# Editing a minibinder against a CopG domain protein

The target is a bacterial ribbon-helix-helix protein CopG domain-containing protein.

Target sequence: MSEIVSLELPGESLRSAQEVASRTHRRVEDVLVEWIDKAAAEVPVESLSDESILSLCDMQMTDADQETLSRLLSRNRENRLSELERRQLGDLMTVYRRGLVRKAQAWKEAVARGLKASLS

Starting binder sequence: MKEEDEIIANLKIAAKDLREIFAELVKEILNKKGKKDDYEKYLKHFKKALDIFLEKLKKKNKGYTPNDRFDEVLEFVKKHLKELEKKLK

Predicted complex (target, then binder):
Amino acid sequence: MSEIVSLELPGESLRSAQEVASRTHRRVEDVLVEWIDKAAAEVPVESLSDESILSLCDMQMTDADQETLSRLLSRNRENRLSELERRQLGDLMTVYRRGLVRKAQAWKEAVARGLKASLS
Amino acid sequence: MKEEDEIIANLKIAAKDLREIFAELVKEILNKKGKKDDYEKYLKHFKKALDIFLEKLKKKNKGYTPNDRFDEVLEFVKKHLKELEKKLK
Repeated sequence: MSEIVSLELPGESLRSAQEVASRTHRRVEDVLVEWIDKAAAEVPVESLSDESILSLCDMQMTDADQETLSRLLSRNRENRLSELERRQLGDLMTVYRRGLVRKAQAWKEAVARGLKASLS
Repeated sequence: MKEEDEIIANLKIAAKDLREIFAELVKEILNKKGKKDDYEKYLKHFKKALDIFLEKLKKKNKGYTPNDRFDEVLEFVKKHLKELEKKLK
């Protein structure tokens, strides 16, 4: 579930995001969400709230990302990837691999905190 | 290269970290049961079992999504911890 928040950004941060957005043909908001998501993925699981831990225990790659990953893998098998698609595939495979580890870490932490009986 | 091969290769990379997570839980279970001396024995058996499981998962093809394979690895880990807890009662 997503929520809307309003933020006041330092001018240097906004200029940096605007530069990246212009160079990559994206909205500034999309660049900022990507940066925040990357920073959030660096937060140790052990420091998260009980609610966030339980949310991570249930996370999955979205259906859209999963379909994109499957399509890119199929095109890779056929040797039909563009340069952009090759980069996308690499990024999605990294997200997939790290997501498994992060979900397992959340599950371990949930058990340690008593939020889950040993292994559901 | 087959779709399953890349997915399994990435799951095997993740398995290194999964073994560490699993080892901590095994240590907790063995400590509670007073069987601390059995740590290495159970960890070796888990590592071997996980490797065999990943090779079997590679052979499953039709109808399996990336999320399905992701969840199967995690469920395998959970099942082994449950079995360990049962054995040590």

All structures and binding outcomes here are computational estimates, and none has been measured.

## Trial 1: Glu85Ala

Glu85Ala leaves predicted binding about the same, so the starting design stays. In binder helix 3, the glutamate only grazes target Ser118, whereas alanine rests against target Leu119. Binder Ile29 and Lys89 gain contacts as Lys78 loses one, with no evident net benefit.

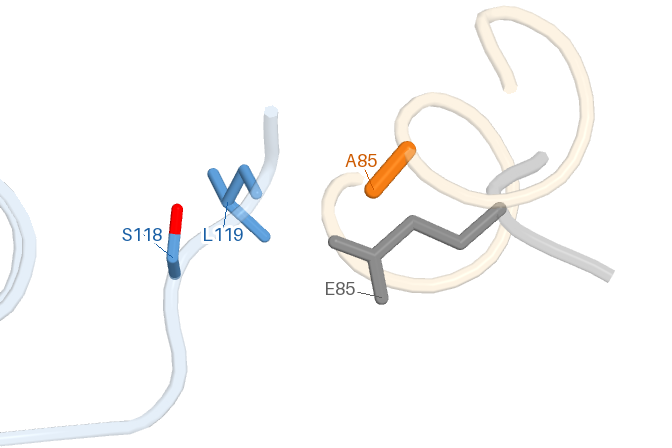
Glu85Ala near target Ser118 and Leu119, with the old side chain gray, the new one orange and target residues blue. Throughout, dashed lines are the polar contacts of just the one model drawn; the text counts only contacts that most of the models share.

## Trial 2: Glu24Ser and Lys78Arg

Together, Glu24Ser and Lys78Arg make little difference to predicted binding and are dropped. The shorter serine in binder helix 1 gives up most of the contact with target Lys108. Binder Arg78 keeps the lysine's contact with target Trp107 but loses target Leu119 and Ser120, suggesting that those contacts are dispensable here.

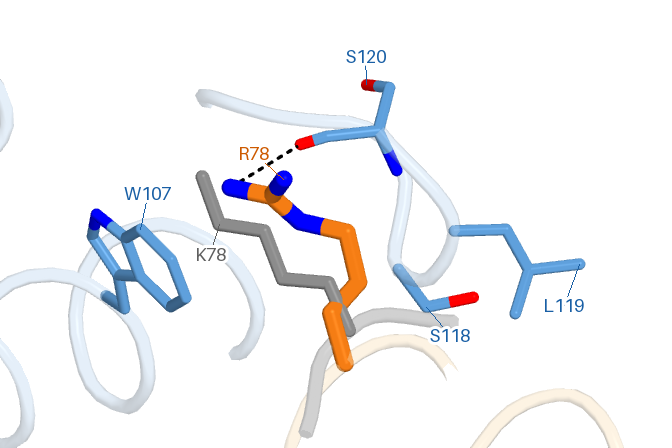
Lys78Arg beside target Trp107, Leu119 and Ser120.

## Trial 3: Leu25Ile and Thr65Lys

Leu25Ile with Thr65Lys is predicted to weaken binding greatly. Beforehand, binder Leu25 lies against target Lys108, and loop residue Thr65 of the binder hydrogen-bonds to target Gln66. The variant cannot be placed reliably on the target. Isoleucine's branching near the helix backbone or loss of the threonine hydroxyl could be responsible.

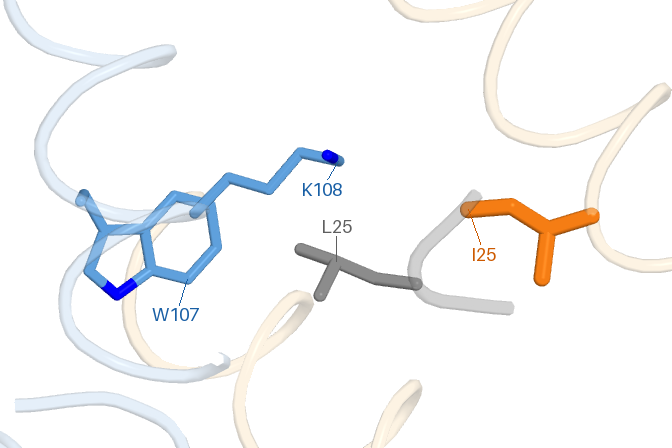
Leu25Ile overlaid on the earlier pose, near target Trp107 and Lys108.

## Trial 4: Asp17Tyr

Asp17Tyr gives a better predicted binder, which becomes the best design so far. The aspartate in binder helix 1 touches target Val101, while tyrosine lies against target Ala104 and Gln105 and hydrogen-bonds to the latter. A large ring with a polar tip plausibly suits this mixed surface. The binder also shifts, gaining contacts through its Glu3 and Glu4 and losing some further along helix 1, so the benefit may not be purely local.

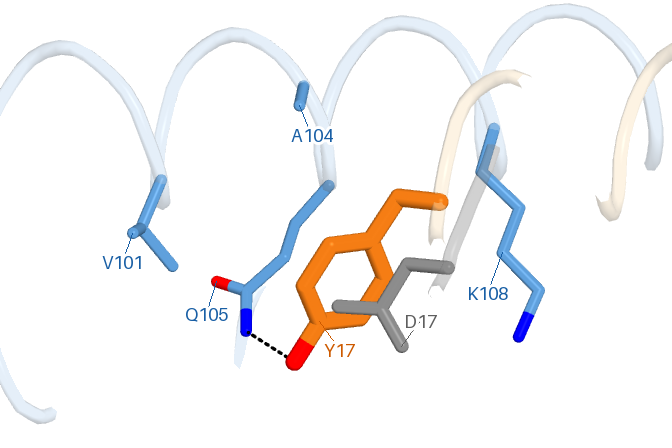
Asp17Tyr near target Val101, Ala104 and Gln105, with the old binder overlaid on the new pose.

## Trial 5: Tyr17Ala

With Tyr17Ala, predicted binding weakens sharply. No dependable pose emerges, and a methyl group can replace neither the ring's packing against target Ala104 and Gln105 nor its hydrogen bond. Since aspartate does support a pose, alanine may offer too little reach or polarity.

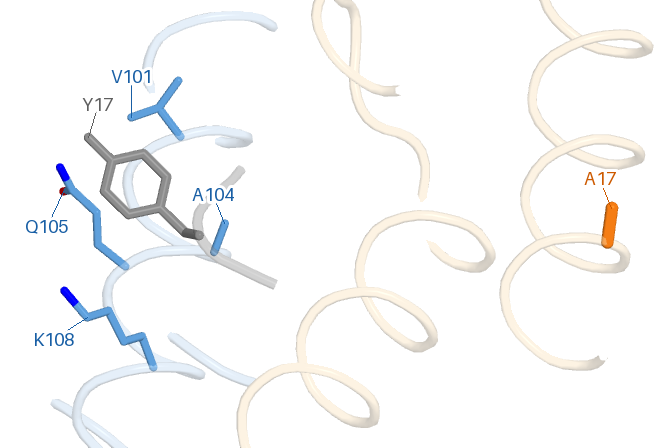
Tyr17Ala overlaid on the earlier pose, near target Ala104 and Gln105.

## Trial 6: Ile21Trp, Leu25Val and Asp71Asn

Combining Ile21Trp, Leu25Val and Asp71Asn yields a far poorer predicted binder with no reliable placement. In the best design so far, binder Ile21 nestles among target Trp107, Lys108, Val111 and Leu119, and binder Leu25 shares the last two. Binder Asp71 only brushes target Gln60 and Lys103. Tryptophan may crowd the largely nonpolar patch while valine underfills it, but the three effects cannot be separated.

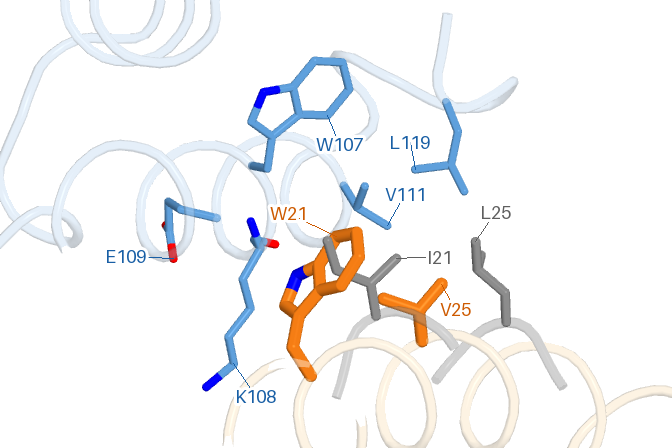
Ile21Trp and Leu25Val overlaid on the earlier pose, near target Trp107, Lys108, Val111 and Leu119.

## Trial 7: Glu83Lys and Glu85Arg

Glu83Lys and Glu85Arg are predicted to strengthen binding, and both are carried forward. Neither helix 3 glutamate holds a steady target contact, nor does the new lysine. Binder Arg85, however, hydrogen-bonds to the backbone of target Leu119 and Ser120 and leans on that serine. Arginine's length and hydrogen-bond donors make it the likelier contributor, although the pair's added positive charge may also matter.

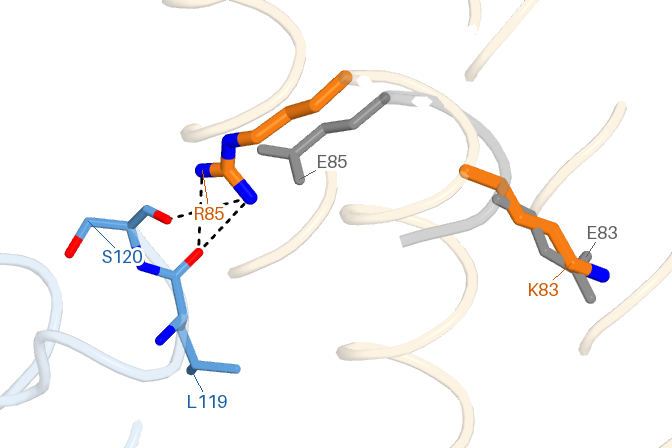
Glu85Arg and Glu83Lys with target Leu119 and Ser120.

## Trial 8: Leu11Thr, Leu74Asn and Arg85Lys

Leu11Thr, Leu74Asn and Arg85Lys produce a much poorer predicted binder. Binder Leu11 and Leu74 cover target Leu100 and Trp107, respectively, while their polar replacements scarcely reach the target. Binder Lys85 loses the arginine's backbone hydrogen bonds and merely skims target Ser118. Both kinds of loss could contribute.

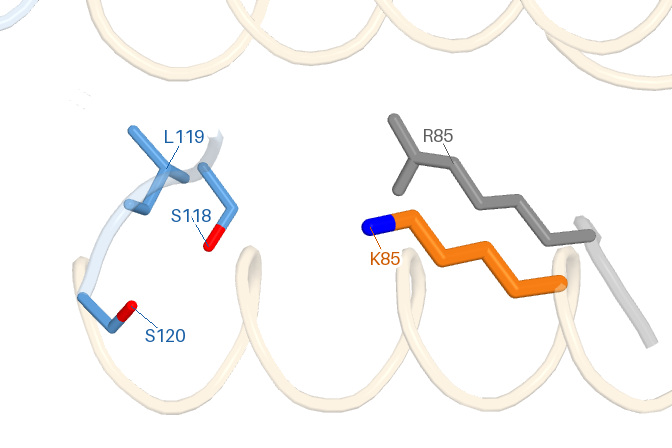
Arg85Lys near target Ser118, Leu119 and Ser120.

## Trial 9: Ile13Glu

Ile13Glu has no clear effect on predicted binding and is not kept. The helix 1 isoleucine hardly meets target Arg97 and Val101. Glutamate settles against that valine but forms no salt bridge with the arginine, which may explain why its charge brings no benefit.

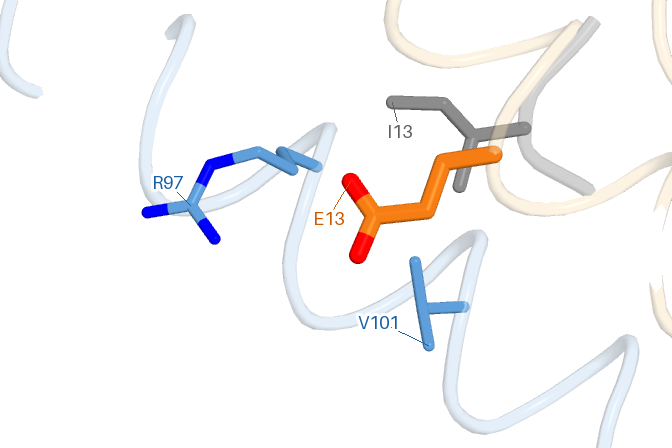
Ile13Glu beside target Arg97 and Val101.

## Trial 10: Glu3Phe and Asn10Ala

After Glu3Phe and Asn10Ala, predicted binding is about level, and the best design so far stands. In the binder's opening loop, phenylalanine retains contact with target Leu73 and Leu89 and adds target Met93. Binder Ala10 keeps target Arg97 but loses target Tyr96, and binder Thr65 loses its hydrogen bond. The gains and losses may cancel.

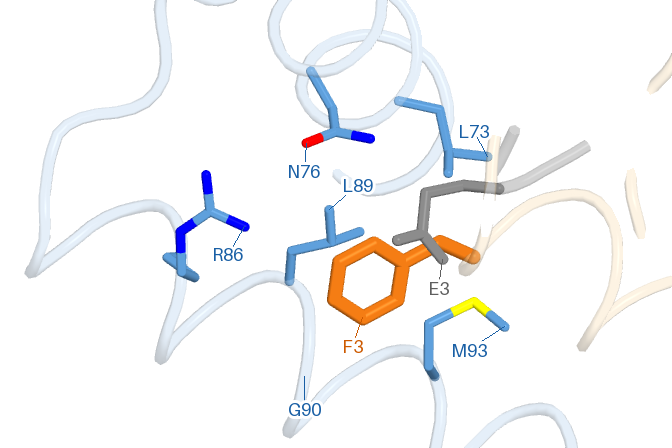
Glu3Phe among target Leu73, Leu89 and Met93.

## Trial 11: Glu3Gly, Glu6Lys and Phe70Leu

Glu3Gly, Glu6Lys and Phe70Leu are predicted to weaken binding severely. Binder Phe70 in helix 3 spans target Leu100, Lys103, Ala104 and Trp107, whereas leucine reaches only the first two. Glycine gives up the packing at binder position 3, and position 6 remains marginal. The pose shifts, and binder Arg85 loses its bond to target Ser120. The missing ring is a plausible cause, though it is not tested alone.

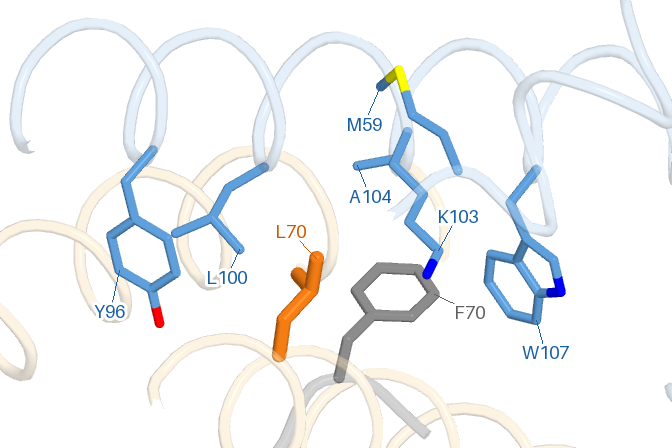
Phe70Leu among target Leu100, Lys103, Ala104 and Trp107.

## Trial 12: Tyr17Trp, Thr65Ile and Asp71Met

The variant carrying Tyr17Trp, Thr65Ile and Asp71Met is a far poorer predicted binder. Its pose is too uncertain to show new contacts. The edits replace the binder's hydrogen-bond partners for target Gln105 and Gln66 at positions 17 and 65, and remove a negative charge near target Lys103. Any of these changes might matter.

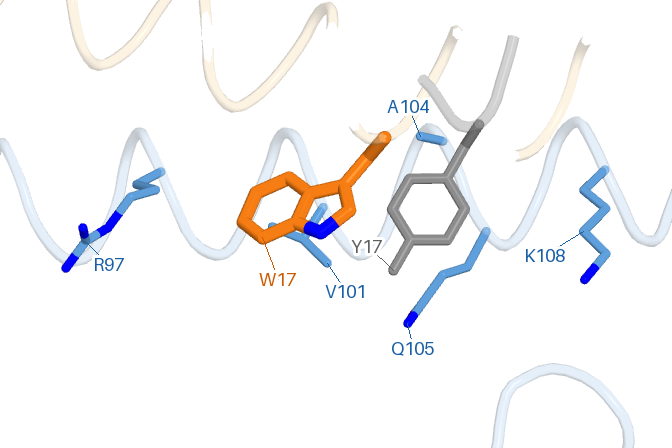
Tyr17Trp near target Val101, Ala104 and Gln105.

## Trial 13: Lys2Glu, Glu3Phe and Arg69Leu

Lys2Glu, Glu3Phe and Arg69Leu strengthen predicted binding, and all three join the best design so far. Binder Glu2 and Leu69 just brush target Arg77 and Tyr96, respectively, where their predecessors have no steady contact. Binder Phe3 loses the glutamate's packing against target Leu73 and Leu89. Elsewhere, binder Glu4, Glu6 and Pro66 gain contacts while its Leu11 and Thr65 each lose one. These contacts do not clearly explain the improvement.

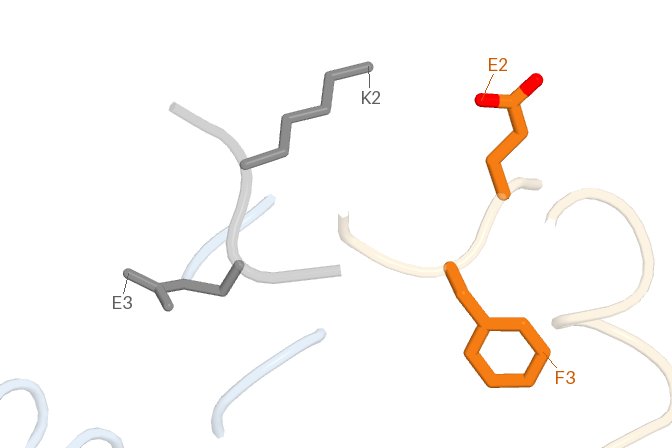
Glu3Phe and Lys2Glu, with the old binder overlaid on the new pose.

## Trial 14: Met1Phe, Asn10Gln and Thr65Ser

Met1Phe, Asn10Gln and Thr65Ser make a poorer predicted binder. Phenylalanine loses the methionine's contact with target Arg77, and glutamine retains target Arg97 but not target Tyr96. Serine stays against target Gln66 and adds a hydrogen bond. The salt bridge from binder Asp71 to target Lys103 also disappears, and the losses apparently outweigh that bond and the new packing by binder Phe3.

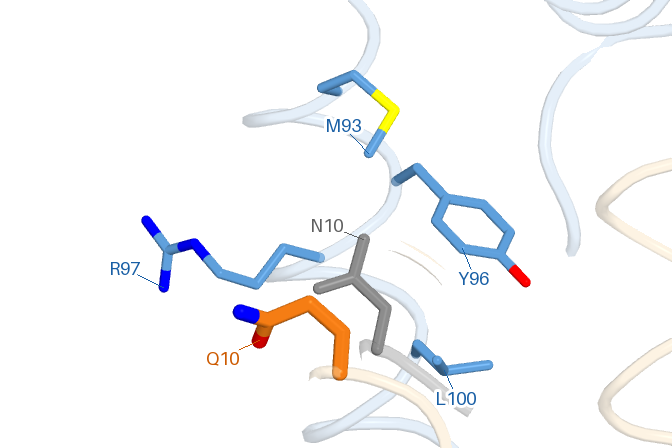
Asn10Gln near target Tyr96 and Arg97.

## Trial 15: Ile13Glu

Applied to the updated design, Ile13Glu again leaves predicted binding essentially unchanged and is set aside. A glancing contact with target Val101 once more becomes closer packing, suggesting a tolerant position at the interface edge.

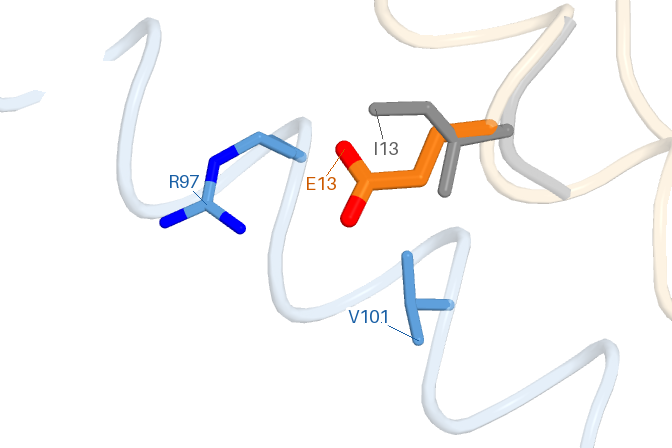
Ile13Glu with target Arg97 and Val101.

## Trial 16: Ile29Glu

Ile29Glu is predicted neither to strengthen nor to weaken binding appreciably, so isoleucine stays. Neither side chain at this helix 1 position steadily touches the target, which probably explains the tolerance for a charge.

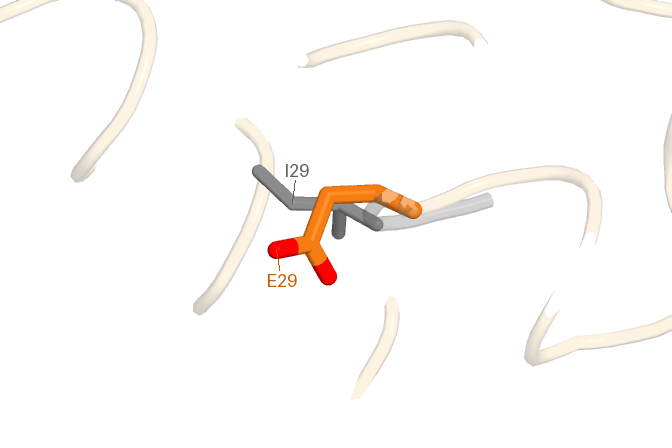
Ile29Glu on the binder.

## Trial 17: Ile7Glu

Ile7Glu causes a large drop in predicted binding and is discarded. In helix 1, binder Ile7 sits against target Leu73, Met93 and Tyr96, whereas glutamate only grazes the first two. The salt bridge from binder Glu4 to target Arg77 goes too. This single edit suggests that the patch needs a nonpolar partner, since burying an unpaired charge is costly.

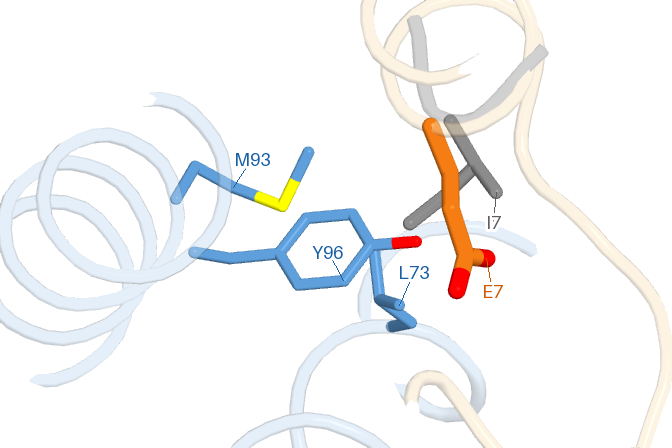
Ile7Glu among target Leu73, Met93 and Tyr96.

## The final design and what the target favors

The best design overall comes from trial 13 and is a far better predicted binder than the start. It carries Lys2Glu, Glu3Phe, Asp17Tyr, Arg69Leu, Glu83Lys and Glu85Arg.

Final binder sequence: MEFEDEIIANLKIAAKYLREIFAELVKEILNKKGKKDDYEKYLKHFKKALDIFLEKLKKKNKGYTPNDLFDEVLEFVKKHLKKLRKKLK

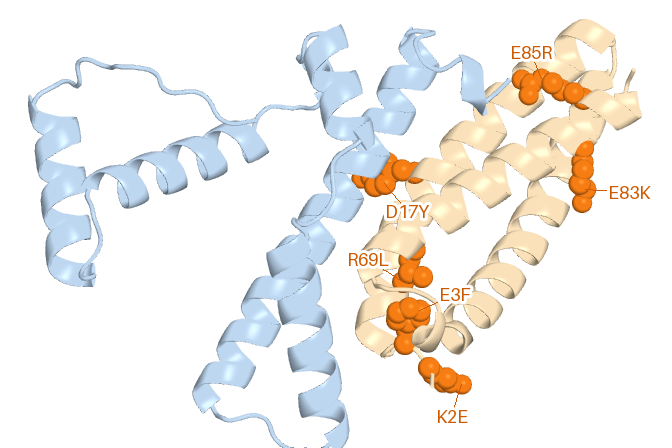
The final complex, with the target pale blue, the binder pale orange and side chains that differ from the start as orange spheres.

The predictions favor a nonpolar face across binder helices 1 and 3. Binder Ile7 covers target Leu73, Met93 and Tyr96, while binder Ile21, Leu25, Phe70 and Leu74 cover the stretch from target Leu100 to Val111. Only position 7 is tested alone, so support for the others is less direct.

Around this face, the favored design has polar partners. Binder Tyr17 combines ring packing with a hydrogen bond to target Gln105, and binder Arg85 reaches the backbone of target Leu119 and Ser120. Binder Glu4 and Asp71 pair with target Arg77 and Lys103, respectively. Binder Thr65, Pro66 and Asn67 gather around target Gln66, although the proline and asparagine are never varied.

The predictions argue most directly against glutamate at binder position 7 and alanine at 17. Grouped edits also caution against shrinking the nonpolar side chains, making them polar, enlarging position 21 or removing the hydroxyl at 65. Binder positions 13 and 29 accept either isoleucine or glutamate with little predicted effect.